Nanobody mutants modeled against ribonuclease P protein component 4

Target, from an unclassified Candidatus Micrarchaeota archaeon: MQKRRDSKITIVVRERVEILLSEAHKIAKSNLVRAKRYIKLARRLAEKYRVRFTRVQKMHFCKKCNTPFVPGHNVKIGFDLRAHQIIYECKNCRAVIKFPYKKRKLHKQ

Starting nanobody: DVQLQASGGGSVQAGGSLRLSCVASQNISLFLLMGWYRQVPGSQRERVALIVGDAKSYAGSVEGRFTISRDNAKNSIYLQMNNLKPEDSAVYYCRAETFRTYWGQGTQVTVSS

This is the structural model for those sequences.
């Protein structure tokens, strides 16, 4: 009963978060100040309702300065093949963020 | 979920070229890891090329001969394969990764001497 109500609210919050991320991405080149505000709002909304970002969503923005990432524009992307990580460097604040790309346990046999 | 459709395989003589295409059924995030793998029967799939945004990585055996590219408007990645060798013969699979791995169906590449 409580879980079904939380699930309904969680669905709405996820939809709002996705809208904010999408809108931030659309204007990231033309209005960075507003784009960062959208990211900040999405993060506050997710935190308030304890909704976790997916890995793909986390790859959309800089967790340090809220810059929406646009490849070729404001982020340098590289690989660490030994560690099986994608390396992002935010050009706005120089934060380095790492994303694993290897499957977990399904490939250990 | 993401569905991937690979195409462009075929038969070619050594020294020839082929271009593989992989079309995703959903909008490709520029931050998704995508790539090409290949497999010979009885062996594990081996990495051929990876792409995320502008970043590209190649297996040593194909570097300089193969080029991975992306067309975001078409939700597609490509593998341009030049100067093909018989040892490049395999089933080629495209892959997209989030916190899950999605594979396309394979496309056969056969390189004859």

The target site spans helix residues such as Arg55, Met59 and His60, strand residues such as Ile77, Phe79 and Tyr88, and loop residues such as Pro71 and Tyr101. All structures and binding outcomes are computed predictions, not measurements. Edited residues belong to the nanobody, numbered sequentially along its chain. Each mutant is compared with the parent sequence, the best design up to that point.

The first mutant has glutamate in place of Ser29 (CDR1), alanine in place of Ser57 (CDR2) and aspartate in place of Thr98 (CDR3). The starting nanobody has no reliable placement, so its contacts are unknown. The mutant scores below it and is equally unsettled.

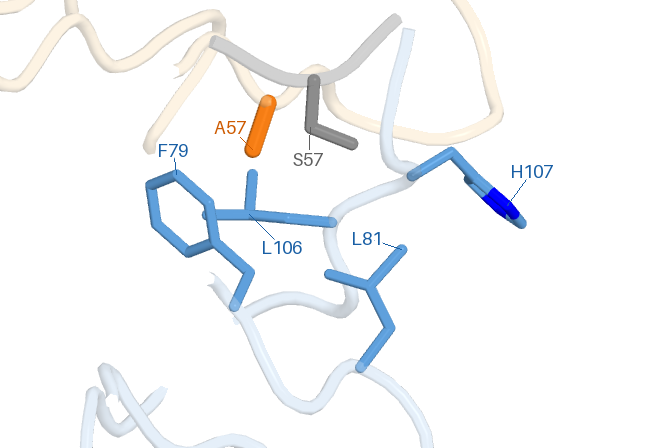
Alanine in place of Ser57 near target Phe79 and Leu81, with the old side chain gray, the new one orange and target residues blue. The close-ups each come from a single predicted structure, whose polar contacts are dashed; the text counts only contacts that most of the models share.

The next carries leucine in place of Gly53 and tyrosine in place of Asp54, both in CDR2, with asparagine in place of Thr98. It is a predicted loss, and there are no dependable contacts to explain why.

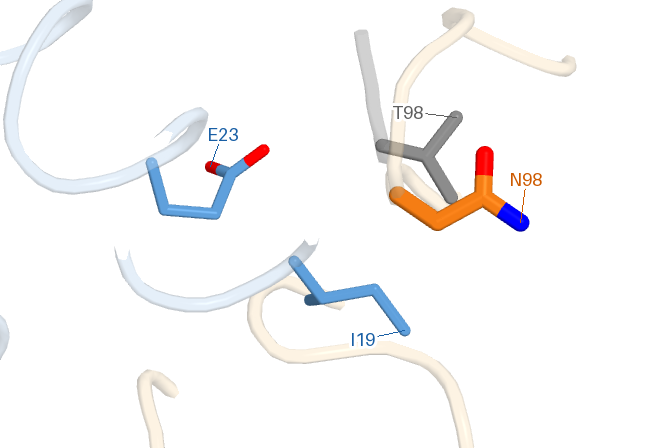
Asparagine in place of Thr98 near target Ile19 and Glu23, with the old binder laid onto the new pose.

Asparagine in place of Ser29, alone, is predicted to be harmless but no help. The binding position remains uncertain, and the parent sequence stays.

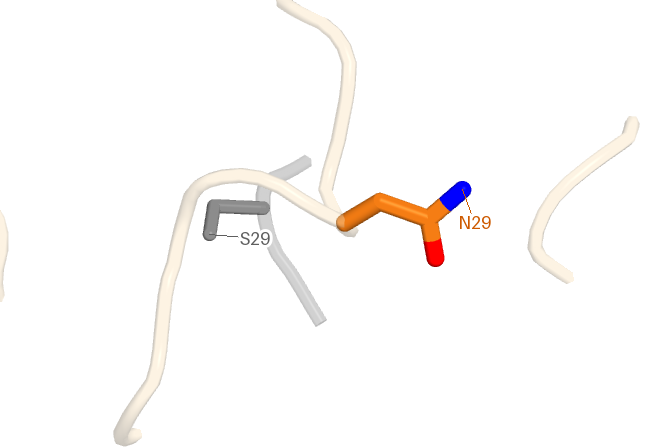
Asparagine in place of Ser29, with the old binder laid onto the new pose and no target residue close enough to draw.

Another mutant combines aspartate in place of Ser29, alanine in place of Ser57 and asparagine in place of Arg95 (CDR3). It comes out far ahead in the prediction and becomes the parent sequence. Asp29 rests against target Val56 and hydrogen-bonds to His60, Ala57 meets target Phe79 and Leu81, and Asn95 makes no lasting contact. Added negative and removed positive charge may suit this basic target, but no edit can be credited individually.

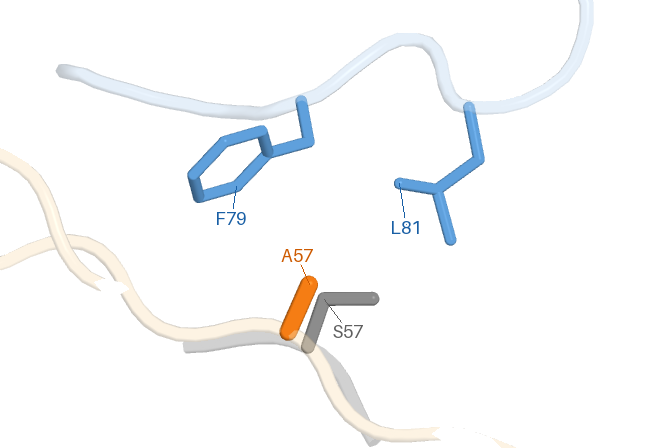
Alanine in place of Ser57 beside target Phe79 and Leu81.

CDR2 then receives tyrosine in place of Ile51, glutamate in place of Gly53 and asparagine in place of Asp54. Ile51 grazes target Phe79, Gly53 grazes Pro71 and Ile77, and Asp54 lies against Pro71 and hydrogen-bonds to the Gly72 backbone. The mutant scores far below the parent sequence and has no reliable placement. Crowding or loss of that bond could be responsible.

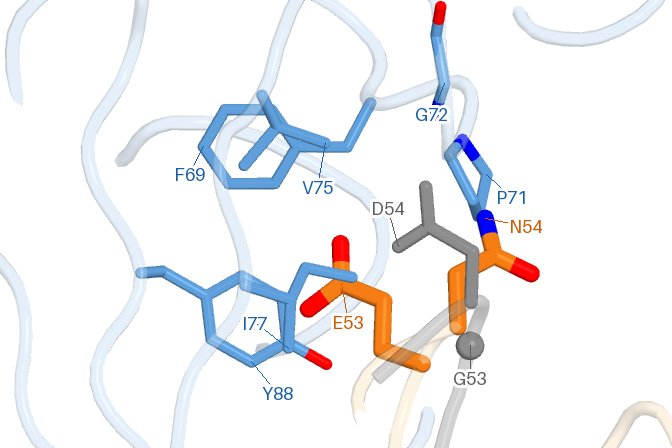
Glutamate in place of Gly53 and asparagine in place of Asp54 near target Pro71, Gly72 and Ile77, with the mutant laid onto the earlier pose.

Leucine in place of Phe31 removes a CDR1 ring that nestles among target Met59, His60, Phe69, Pro71 and Tyr88. The result is a large predicted loss. Leu31 reaches only His60, suggesting that this pocket needs a flat ring more than hydrophobicity alone.

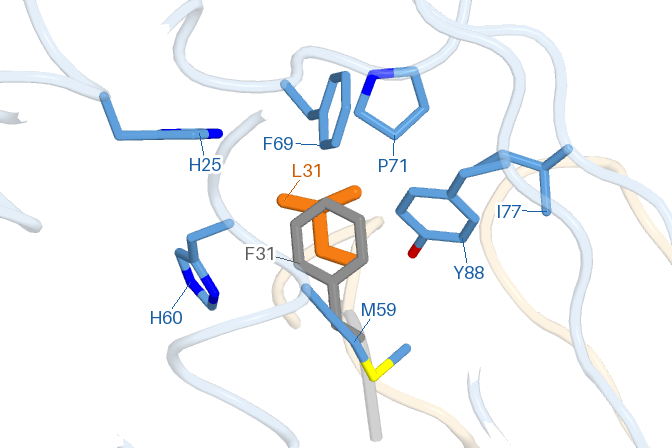
Leucine in place of Phe31 among target Met59, His60, Phe69, Pro71 and Tyr88.

Serine in place of Asp54 alters only the residue bonded to the target's Gly72 backbone. It is predicted to be very harmful, and the model no longer settles on a position. Serine is shorter and uncharged, and probably cannot reproduce aspartate's hydrogen bond.

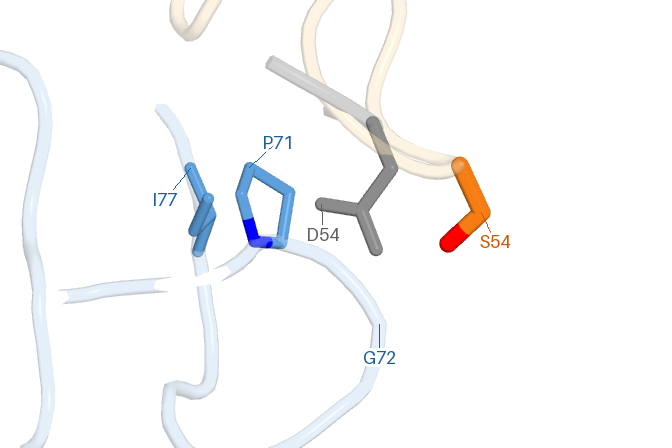
Serine in place of Asp54 near target Pro71, Gly72 and Ile77.

The following mutant has glycine in place of Phe31, asparagine in place of Leu50 (CDR2) and tyrosine in place of Glu97 (CDR3). Phe31 fills its pocket, Leu50 lies against target Phe79 and Tyr101, and Glu97 forms a salt bridge with target Arg104. The mutant falls far behind in the prediction, with no dependable pose. Stripping away a ring, a nonpolar contact and a charge pair leaves several possible causes.

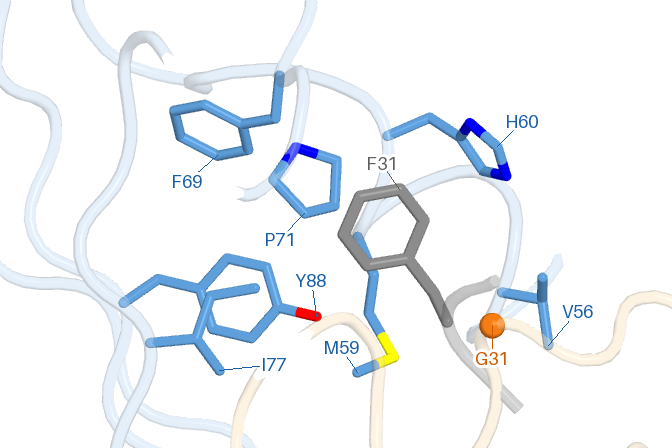
Glycine in place of Phe31 near target Met59, Phe69 and Tyr88, with the mutant laid onto the earlier pose.

Isoleucine in place of Leu33 reshapes a CDR1 side chain that sits against target Phe79, Ile86 and Tyr101. It scores far below the parent sequence, and its placement becomes uncertain. The residues are isomers, so shape is the likely cause: isoleucine branches closer to the backbone and may fit poorly.

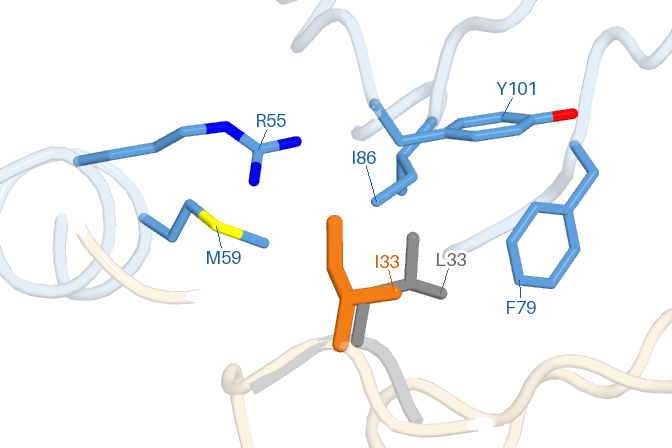
Isoleucine in place of Leu33 near target Phe79, Ile86 and Tyr101.

Proline in place of Asp29 comes with methionine in place of Lys56 (CDR2) and glycine in place of Ala57. Asp29 bonds to target His60, Lys56 brushes Phe79, and Ala57 touches Phe79 and Leu81. The predicted loss is large, and no clear pose remains. Proline and glycine remove contacting groups and could also disturb the backbone.

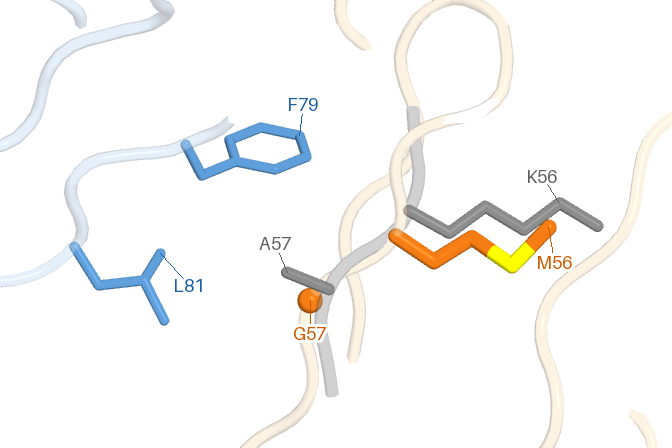
Glycine in place of Ala57 and methionine in place of Lys56 near target Phe79 and Leu81.

Tyrosine in place of Asp29 puts a large ring where a short acid meets target Val56 and His60. The mutant comes out behind in the prediction. Tyr29 finds no steady partner, and the nanobody shifts, bringing its Val52 against target Ile77. That contact apparently does not compensate for the lost hydrogen bond.

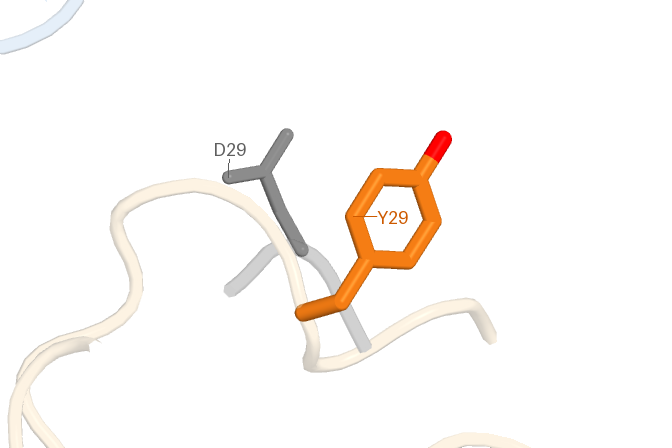
Tyrosine in place of Asp29, with the old binder laid onto the new pose and no target residue close enough to draw.

Leucine in place of Asp29 offers the same target residues a nonpolar side chain of similar length. This is predicted to be harmful. Leu29 makes no lasting contact and the pose moves: nanobody Phe31 trades target Tyr88 for His25, and Glu97 loses its salt bridge to target Arg104. The bond to His60 may help align the wider interface.

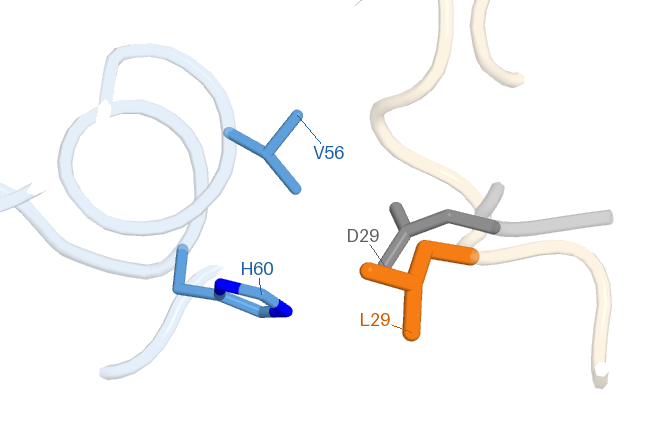
Leucine in place of Asp29 near target Val56 and His60.

Arginine in place of Leu50 changes the residue lying against target Phe79 and Tyr101. It scores far below the parent sequence and leaves the placement unresolved. A long, positive side chain probably suits neither this hydrophobic patch nor the nearby target Arg104.

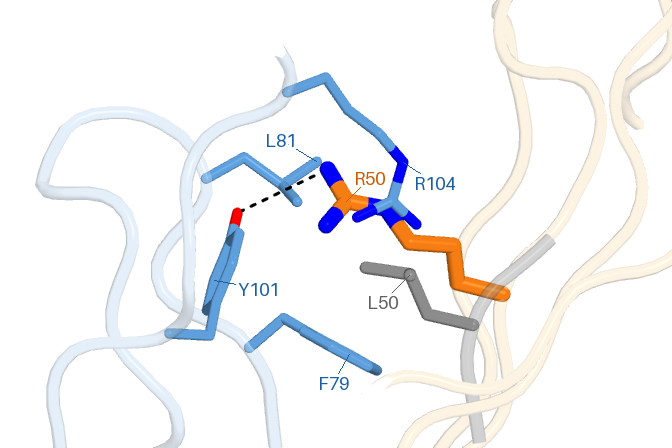
Arginine in place of Leu50 near target Phe79, Tyr101 and Arg104.

A CDR2 mutant carries leucine in place of Asp54, asparagine in place of Ala55 and glutamine in place of Lys56. Asp54 bonds to target Gly72, Ala55 tucks against Ile77 and Phe79, and Lys56 skims Phe79. A large predicted loss follows, with no trustworthy pose. Removing Asp54 may be enough, as the serine mutant suggests, though Asn55 could also crowd a nonpolar spot.

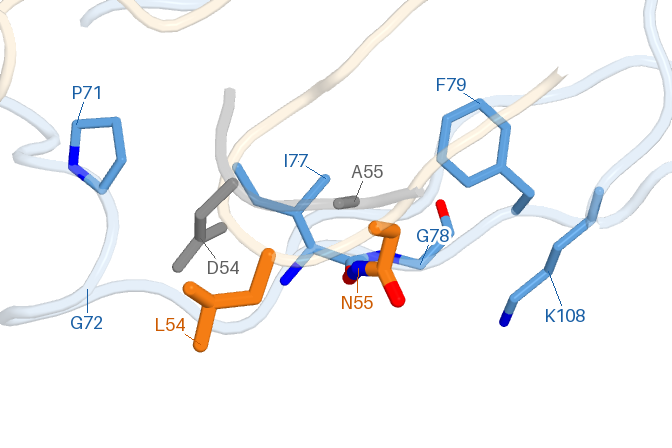
Leucine in place of Asp54 and asparagine in place of Ala55 near target Gly72, Ile77 and Phe79.

Glutamate in place of Asp29 keeps the charge facing target His60 but lengthens the side chain. It scores below the parent sequence. Glu29 has no steady contact and the nanobody shifts. Its Glu97 gains a salt bridge to target Arg55, while its Phe31 loses target Met59, Phe69 and Pro71. Position 29 therefore seems to need aspartate's length, not merely its charge.

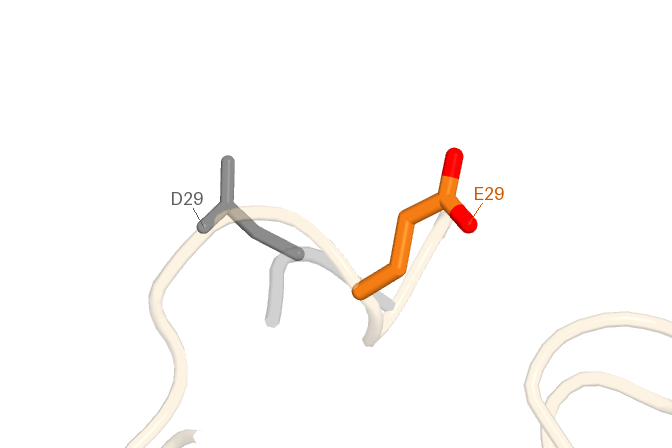
Glutamate in place of Asp29, with the old binder laid onto the new pose and no target residue close enough to draw.

The next mutant has methionine in place of Leu33, valine in place of Leu50 and tryptophan in place of Ala57, all residues that touch target Phe79. It comes out behind in the prediction. In a shifted pose, Trp57 contacts target Phe79, Leu81 and Tyr101, hydrogen-bonding to the latter, and nanobody Val52 gains target Ile77. However, Met33 retains only Ile86 and Val50 loses steady contact, which may outweigh those additions.

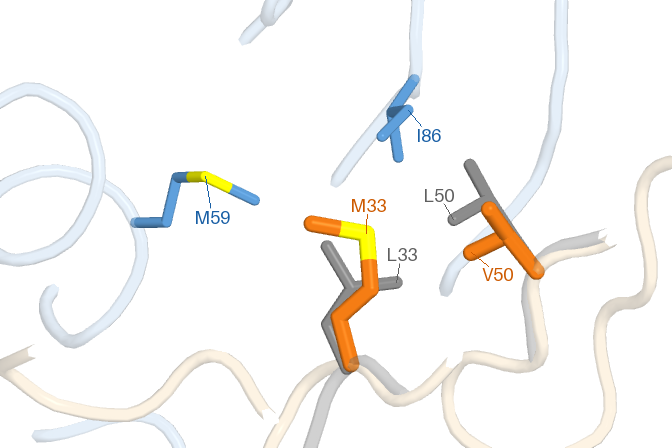
Methionine in place of Leu33 and valine in place of Leu50, shown with target Met59 and Ile86 and the old binder laid onto the new pose.

Histidine in place of Phe31 puts a smaller, polar ring among target Met59, His60, Phe69, Pro71 and Tyr88. The predicted gain is large, and this mutant becomes the parent sequence. His31 keeps all those contacts and adds hydrogen bonds to Tyr88 and the backbones of Met59 and Phe69. Nanobody Glu97 gives up its salt bridge to target Arg104, but contacts Lys102 and bonds through its backbone to Arg55. Histidine likely preserves the flat shape that leucine lacks while satisfying polar groups that phenylalanine cannot.

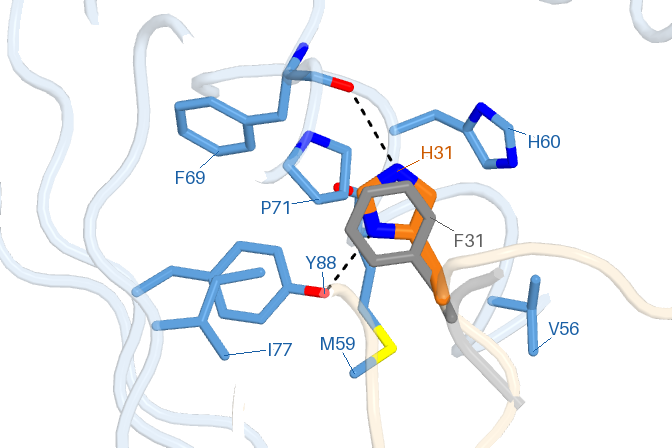
Histidine in place of Phe31 among target Met59, His60, Phe69, Pro71 and Tyr88.

Glutamate in place of Leu33 introduces a charge where leucine meets target Phe79, Ile86 and Tyr101. It is predicted to be strongly harmful. Glu33 forms a salt bridge with target Arg55 but abandons the hydrophobic contacts, and nanobody Glu97 loses its bonds to Arg55 and Lys102. The new charge pair appears a poor exchange for these.

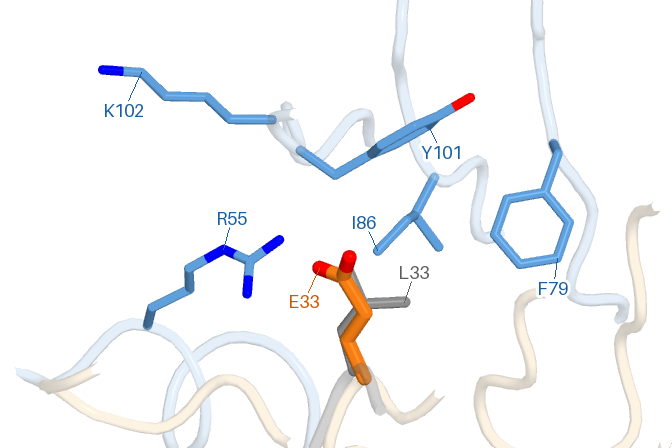
Glutamate in place of Leu33 near target Arg55, Phe79, Ile86 and Tyr101.

Another mutant combines methionine in place of His31 with histidine in place of Val52 and glutamate in place of Ala55, both in CDR2. His31 bonds within its pocket, Val52 touches target Phe79 and Ile86, and Ala55 touches Ile77 and Phe79. The mutant scores far below the parent sequence and cannot be placed reliably. Losing the ring and pushing larger polar groups against nonpolar strands may both contribute.

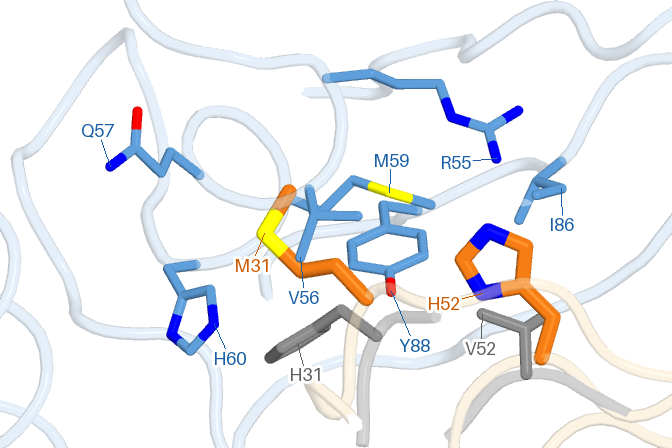
Methionine in place of His31 and histidine in place of Val52 near target Met59, Ile86 and Tyr88, with the mutant laid onto the earlier pose.

The best design carries Asp29, His31, Ala57 and Asn95, scores far above the start and has a confidently predicted interface: DVQLQASGGGSVQAGGSLRLSCVASQNIDLHLLMGWYRQVPGSQRERVALIVGDAKAYAGSVEGRFTISRDNAKNSIYLQMNNLKPEDSAVYYCNAETFRTYWGQGTQVTVSS

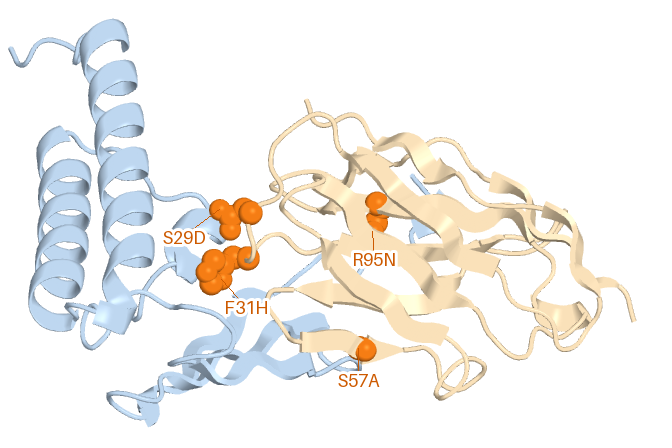
The final complex, with the target pale blue, the nanobody pale orange and side chains that differ from the start as orange spheres.

The predictions favor a flat, hydrogen-bonding ring at nanobody position 31, where histidine suits the target pocket around Met59, Phe69 and Tyr88. They favor aspartate at 29 for target His60 and at 54 for the Gly72 backbone. The hydrophobic surface around target Phe79 is covered by nanobody Leu33, Leu50, Val52, Ala55 and Ala57, although the last three are changed only alongside other edits. Glu97, likewise never edited alone, bonds to target Arg55 and Lys102.

The predictions argue against charges at 33 and 50, a ringless side chain at 31, and even such conservative edits as isoleucine at 33 or glutamate at 29. They favor closely fitting nonpolar side chains over Phe79, with precisely placed hydrogen bonds nearby.